An asparagine on an exposed helix marks this site on the DUF6318 domain-containing protein from Nocardioides gansuensis. In the starting model, a 73-residue, three-helix minibinder surrounded it with hydrophobic side chains and hydrogen-bonded to it through the backbone. No affinities were measured here: the structures and outcomes are all predictions.

Target sequence: MTWVRRTASALLALPLLALSACSGEKPEPIMPTESASSSPEASEPAPTPEPWEAKTDDGAVAFVRHWFDLLNVARLEGETEPLLGVSTKDCATCNNVAELAQRLHQPGGIYDSKPWQILQISSPTKYDPPAWQVAVRVLQPAARVKLPDEKKVHETARGRKTLAATFFWRGDQWKMHEVAPVE

Starting binder: MSEIQKMIDELKEDIKTLLKFVLKDTAMSKTLYKMLDELDELKKAGSDDEETLKKVEKIYDKYESIYDLIIGA

Predicted complex (target, then binder):
Amino acid sequence: MTWVRRTASALLALPLLALSACSGEKPEPIMPTESASSSPEASEPAPTPEPWEAKTDDGAVAFVRHWFDLLNVARLEGETEPLLGVSTKDCATCNNVAELAQRLHQPGGIYDSKPWQILQISSPTKYDPPAWQVAVRVLQPAARVKLPDEKKVHETARGRKTLAATFFWRGDQWKMHEVAPVE
Amino acid sequence: MSEIQKMIDELKEDIKTLLKFVLKDTAMSKTLYKMLDELDELKKAGSDDEETLKKVEKIYDKYESIYDLIIGA
Repeated sequence: MTWVRRTASALLALPLLALSACSGEKPEPIMPTESASSSPEASEPAPTPEPWEAKTDDGAVAFVRHWFDLLNVARLEGETEPLLGVSTKDCATCNNVAELAQRLHQPGGIYDSKPWQILQISSPTKYDPPAWQVAVRVLQPAARVKLPDEKKVHETARGRKTLAATFFWRGDQWKMHEVAPVE
Repeated sequence: MSEIQKMIDELKEDIKTLLKFVLKDTAMSKTLYKMLDELDELKKAGSDDEETLKKVEKIYDKYESIYDLIIGA
């Protein structure tokens, strides 16, 4: 009964409507006339830090969103260095999904999927010694996967999963350390 | 054979397939090999009772979670 291999029941899950309010507010300061002698020139505004660059609860949640964005870049484009750059060296899931993404993007490999979508992220739980953990509800789309050296195409079913993400603050940045399923 | 024996054989083949996607000599690969050992012990016991079925289903649930995390990622 519970052995039923999950066939992708392809619900017509189109990635619909990410509405983002964008507010472009960037008046560049324009100094009138600096043609004469050595008047000070206008300074460019300092760049705004990315949301995940703050060591706060909001920064931690933003980091987890950013990590999953980089996961989708690795999965769909084969660009794994950004994901690994925000992961610890001994993150087993991070290393495995990056290596697999590289293999699937070699000639003869197939990775046909939509991006993973975050449905919900919990507030962080903090542990001692310091580690941060969030629960992440994700929508995993159906995917078709073929290793370069094999003829068989493997299929994953569309589904919702809850993951525990455990991460550290090291060297003035967040680093993902563990992503694991929650039962 | 029994239904449970067929389920064990199929799950063993599924885990061997998943090992092709998993980095060698890691905690994850060691977990998958331990699951294969547990299935071998259940197969040798040859029991066809509800307790054995629940143990096999637990291993399947763990396999499915790893499969979705690695291959679905």

That asparagine is the target's N96. Binder F21, at the end of helix 1, and L23, in the following loop, met it from one side, and I70 of helix 3 from the other. The rest of helix 3 ran past the target's strands and ended by its R75, Y111 and W116. Each variant was made from the best design so far, the incumbent, and compared with it.

M28->L ranked better and became the incumbent. In binder helix 2, the methionine had only grazed the target's T93 and N96, whereas the leucine sat firmly against N96. A shorter, branched side chain probably fitted this spot more snugly than a flexible one.

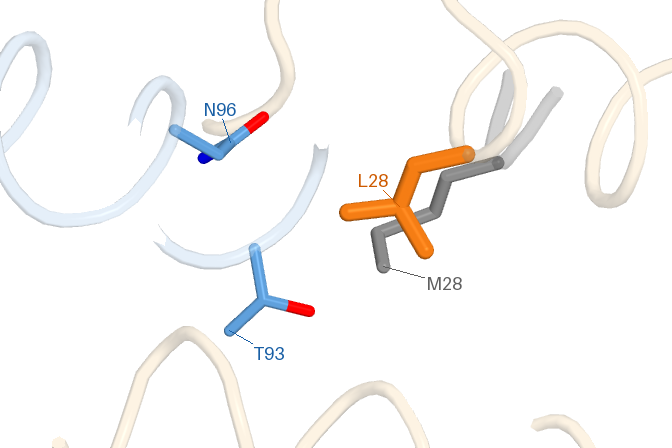
M28->L beside T93 and N96, with the old side chain gray, the new one orange and the target's residues blue. In every panel, a dashed line is a polar contact in that particular model; the discussion ignores those that don't recur across predictions.

E57->N left predicted affinity about where it was, so it was dropped. The glutamate in helix 3 had no lasting partner, and the asparagine merely brushed the target's W3. The negative charge seemed to matter little here.

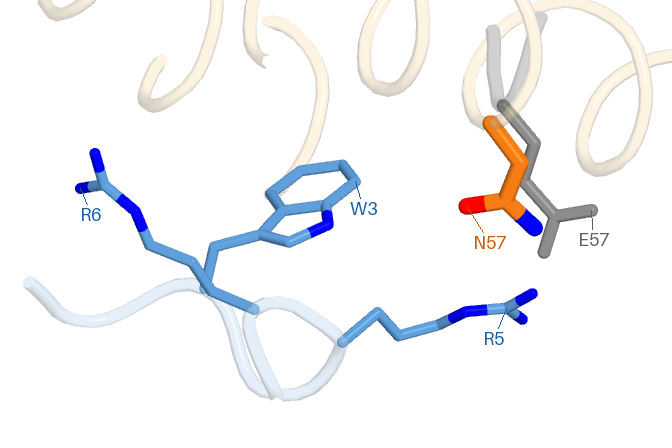
E57->N with the target's W3, R5 and R6.

With G72->N, the modelled interface deteriorated sharply. This residue near the binder's C-terminus kept its backbone hydrogen bond to the target's W116, and the new side chain even touched Q140 and T156, hydrogen-bonding to the latter. However, binder Y67 lost its hydrogen bond to the backbone of target E155. Making room for a side chain may have displaced the end of helix 3, so the glycine stayed.

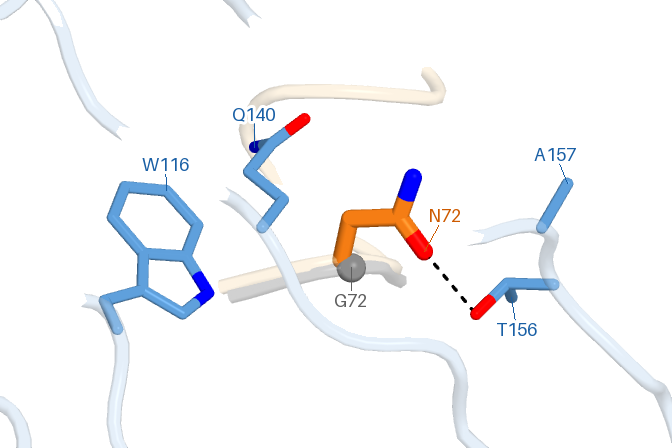
G72->N among the target's W116, Q140, T156 and A157.

L23->K ranked far worse and was discarded. The leucine had lain across the target's N95, N96 and E99. Lysine kept the backbone hydrogen bond to N96 and the contact with E99, but no longer covered the two asparagines, and it formed no salt bridge with the glutamate. Polar as this patch is, it appeared to prefer a hydrophobic cover.

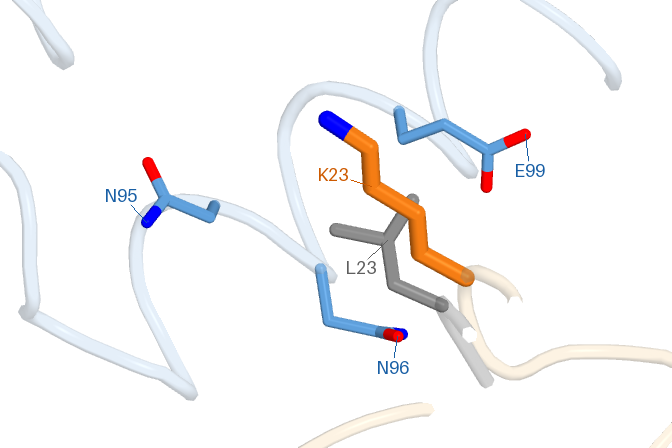
L23->K over the target's N95, N96 and E99.

E3->D made no real difference to the ranking and was not kept. Neither acid, at the start of binder helix 1, held a contact with the target, so shortening the side chain had little to disturb.

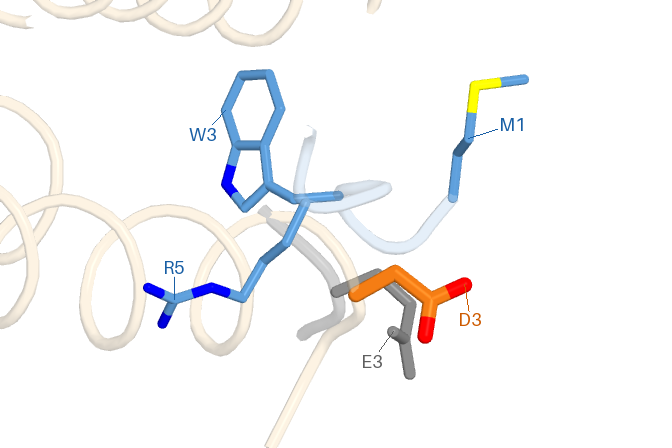
E3->D with the target's M1, W3 and R5.

K20->Y made the binder far less likely to bind, by the model. The lysine, late in helix 1, had rested against the target's E150 and formed a salt bridge with it, while its backbone hydrogen-bonded to R103. The variant could not be placed reliably on the target, so there were no new contacts to interpret. Losing the charge pair is a plausible cause, as is the bulk of the ring. K20 was retained.

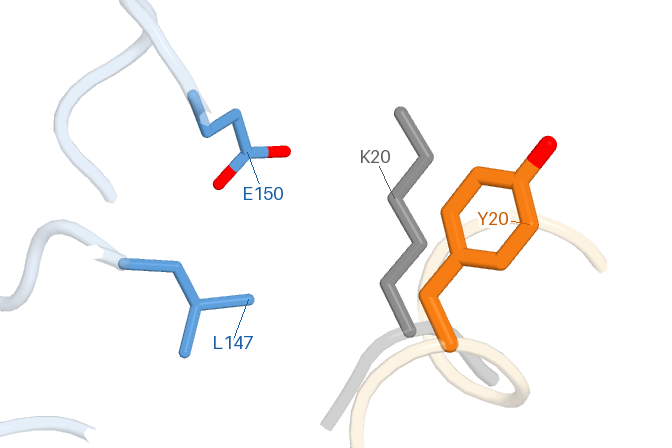
K20->Y with the target's L147 and E150.

Predicted affinity fell with E10->V/L69->I, and neither change was carried forward. In helix 1, the valine just reached the target's M1, where the glutamate had been free. In helix 3, the isoleucine kept the leucine's contact with target T93 and added L163 and P181, but binder Y67 again lost its bond to the E155 backbone. Both new residues are beta-branched and less suited to helices, which may have contributed, though the blame could not be assigned to either.

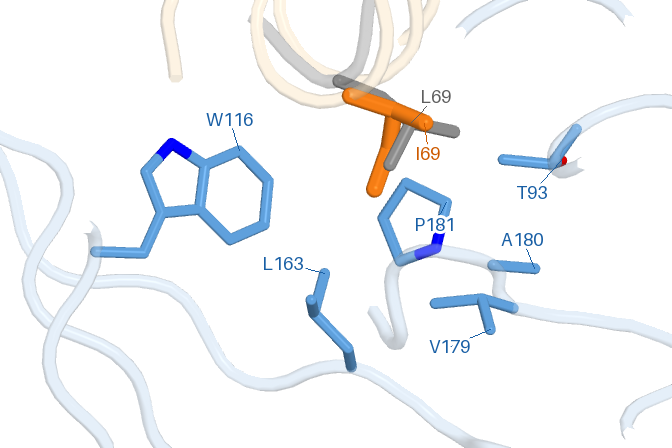
L69->I among the target's T93, W116, L163, V179 and P181.

T26->N improved the modelled interface and joined the incumbent. The threonine, in the loop before helix 2, had no regular contact with the target, while the asparagine settled against A92. This probably extended the binder's hold along the helix that carries N96. Asparagine also suits turns and helix starts, so it may have steadied the loop.

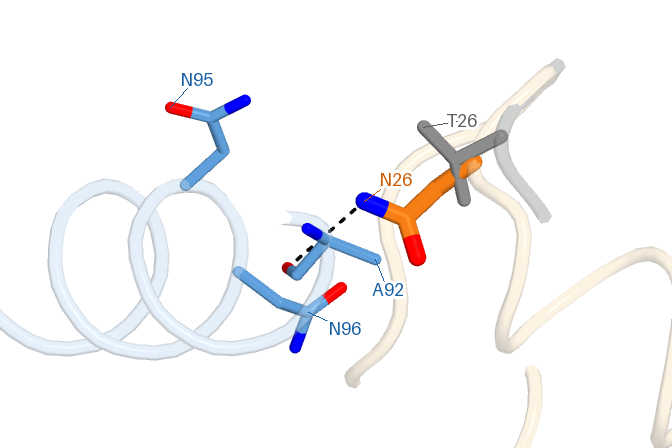
T26->N near the target's A92, N95 and N96.

D68->L ranked worse and was set aside. The aspartate in helix 3 had lain against the target's K161 and formed a salt bridge with it. Leucine preserved only the backbone hydrogen bond to Q140, and binder V56 lost touch with target W3 as well. The simplest reading is that K161 needed an acidic partner, which a hydrophobic residue of similar shape could not replace.

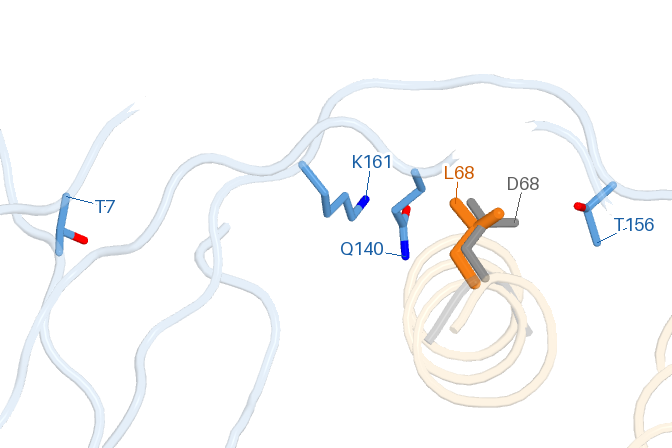
D68->L with the target's T7, Q140, T156 and K161.

Predicted affinity rose with L23->I/K24->P/D25->G, and all three loop changes were adopted. Isoleucine reproduced the leucine's contacts with the target's N95, N96 and E99, including the backbone hydrogen bond. Positions 24 and 25 stayed clear of the target, and binder I70 actually loosened from N96, so the contacts did not explain the gain. Proline followed by glycine often makes a good turn and may have helped shape the loop, but no change was tested alone.

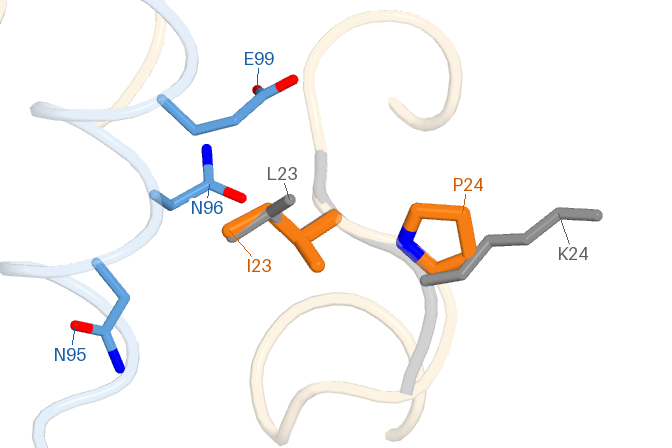
L23->I and K24->P by the target's N95, N96 and E99.

After S65->A, the binder was about as likely to bind as before, by the model, and the incumbent stood. Both small residues in helix 3 rested on the target's P181, suggesting that the serine's hydroxyl added little.

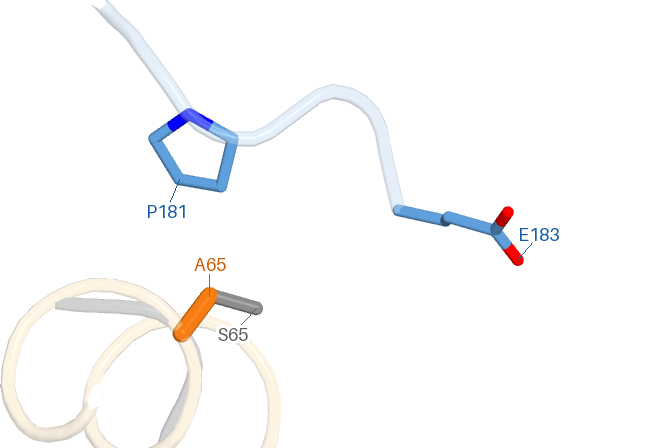
S65->A next to the target's P181 and E183.

D61->N ranked level with the incumbent and was also passed over. This helix 3 position engaged the target with neither side chain, so removing its charge broke no interaction across the interface.

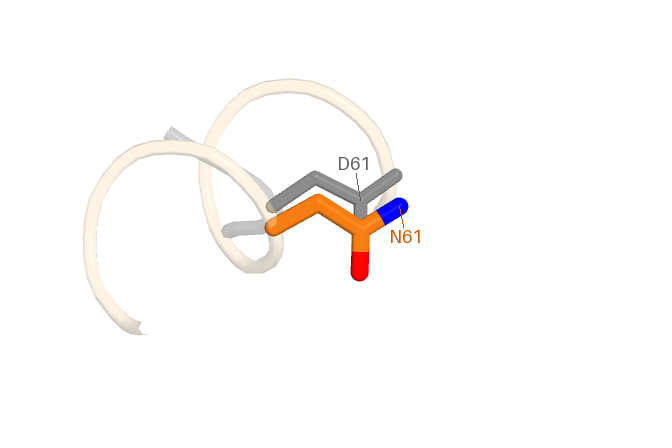
D61->N, with no target residue near enough to be drawn.

I70->K sent predicted affinity down steeply and was rejected. By then the isoleucine in helix 3 made only light contact with the target's N96 and L100. Lysine pressed more closely on N96, as did binder V22, but binder Y67 no longer lay against target E155. The likely cost was a charge in a sheltered, partly hydrophobic space with no salt bridge to compensate. Light contact evidently did not make this position free to vary.

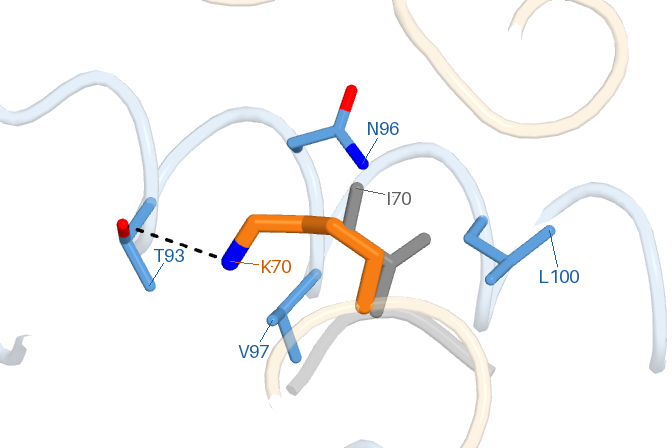
I70->K facing the target's T93, N96, V97 and L100.

The modelled interface deteriorated with I23->K, so the isoleucine remained. As in the earlier loop, lysine kept the backbone bond to the target's N96 and the contact with E99 while uncovering N95 and N96. Binder A73 also came away from target V97. Seeing the same local loss in both loop sequences strengthened the case for a branched hydrophobic residue here.

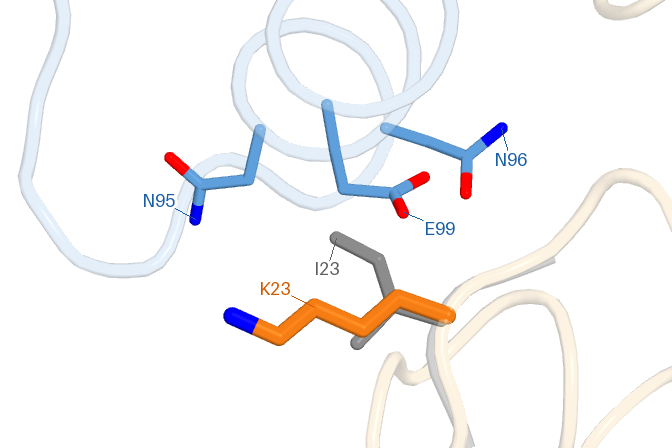
I23->K against the target's N95, N96 and E99.

A27->S/A73->K ranked worse, and both changes were abandoned. At the start of helix 2, serine skimmed the target's A92 just as alanine had. The terminal A73 had nestled against target V97 and W116, with backbone hydrogen bonds to R75 and Y111. K73 moved instead to A157, R158 and G159, bonding through its backbone to Q140 and A157.

Binder Y67 and I71 lost their holds on target E155 and T156, respectively. Gains elsewhere, including a salt bridge from binder E64 to target R5, did not make up the difference. The displaced C-terminus is the likelier culprit, although the two changes were never separated.

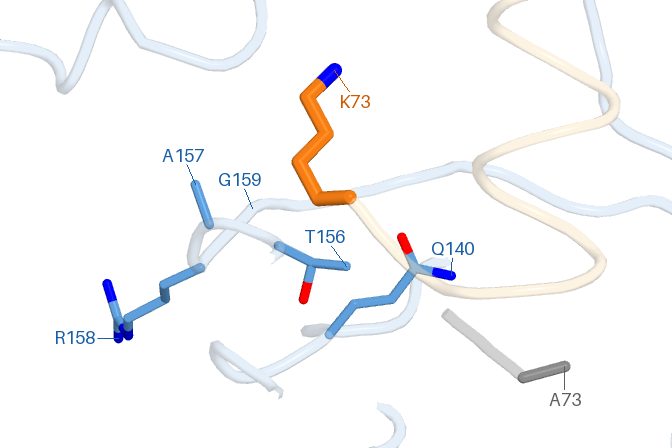
A73->K with the target's Q140, T156, A157, R158 and G159, the old binder laid onto the new pose.

E3->N left the modelled interface about as good as before and was not taken up. The binder's glutamate had by now come to touch the target's M1, and the asparagine gave up that contact at no evident cost. Together with the aspartate variant, this suggested a tolerant position.

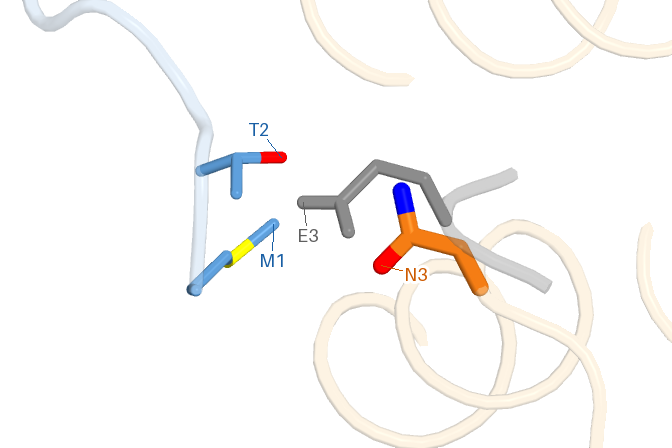
E3->N near the target's M1 and T2.

With T17->D/I66->L, the binder became more likely to bind, by the model, and both changes were kept. In helix 1, the threonine had hardly reached the target's H154. Aspartate hydrogen-bonded to it and formed a salt bridge with K152, despite sitting close to the like charge of E150. In helix 3, the leucine made slight contact with target P181, where isoleucine had made none.

Around these changes, binder K20 closed against target E150, Y67 against H154, and G72 gained a backbone bond to Y111, while A73 left V97. The aspartate's polar contacts offer the most obvious explanation, but the leucine may share the credit.

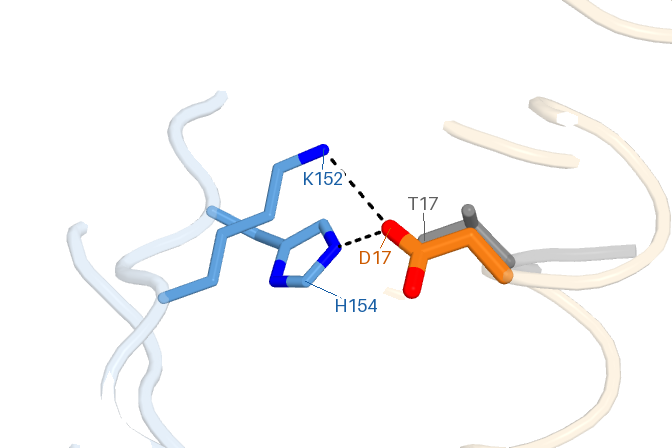
T17->D beside the target's K152 and H154.

That variant was the best overall. Carrying T17->D/L23->I/K24->P/D25->G/T26->N/M28->L/I66->L, it ranked far better than the starting design, and its interface was predicted with confidence.

Final binder: MSEIQKMIDELKEDIKDLLKFVIPGNALSKTLYKMLDELDELKKAGSDDEETLKKVEKIYDKYESLYDLIIGA

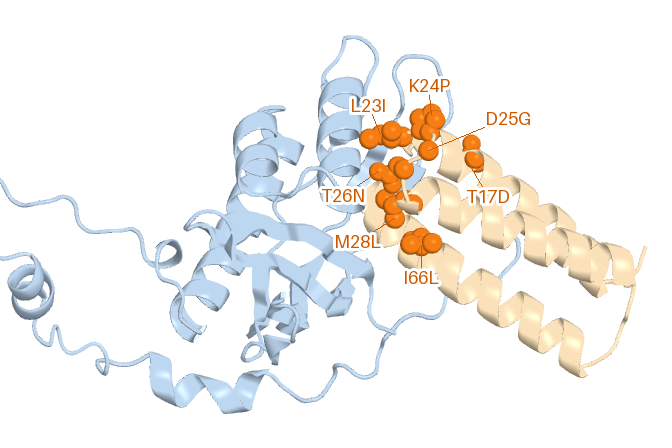
The final complex, with the target pale blue, the binder pale orange and the side chains that differ from the start as orange spheres.

For this target, the predictions favor covering the helix around N96 with branched hydrophobic side chains: leucine or isoleucine at binder position 23, leucine at 28 and isoleucine at 70. They also favor asparagine at 26, which in the final model hydrogen-bonded to the backbone of target A92. The proline and glycine at 24 and 25 were supported only together with I23.

Charges were favored where they had a partner: binder K20 with target E150, D68 with K161 and R5, and, less certainly, D17 with K152. At the C-terminus, the models preferred the small G72 and A73, whose backbone bonded to the target's R75, Y111 and W116.

Binder F21 against target L100, L147 and H154, Y67 along H154 to T156, and I71 against V145 and T156 also carried the modelled interface, as did M7, V56 and Y60 around W3, though none was varied. Binder positions 3, 57, 61 and 65 tolerated the modest changes tried. The predictions argue against lysine at 23 or 70, giving up the charge at 20 or 68, and bulkier residues at the C-terminus. They also caution against trading away Y67's hold on target E155, since every variant that weakened it ranked worse, even with new contacts elsewhere.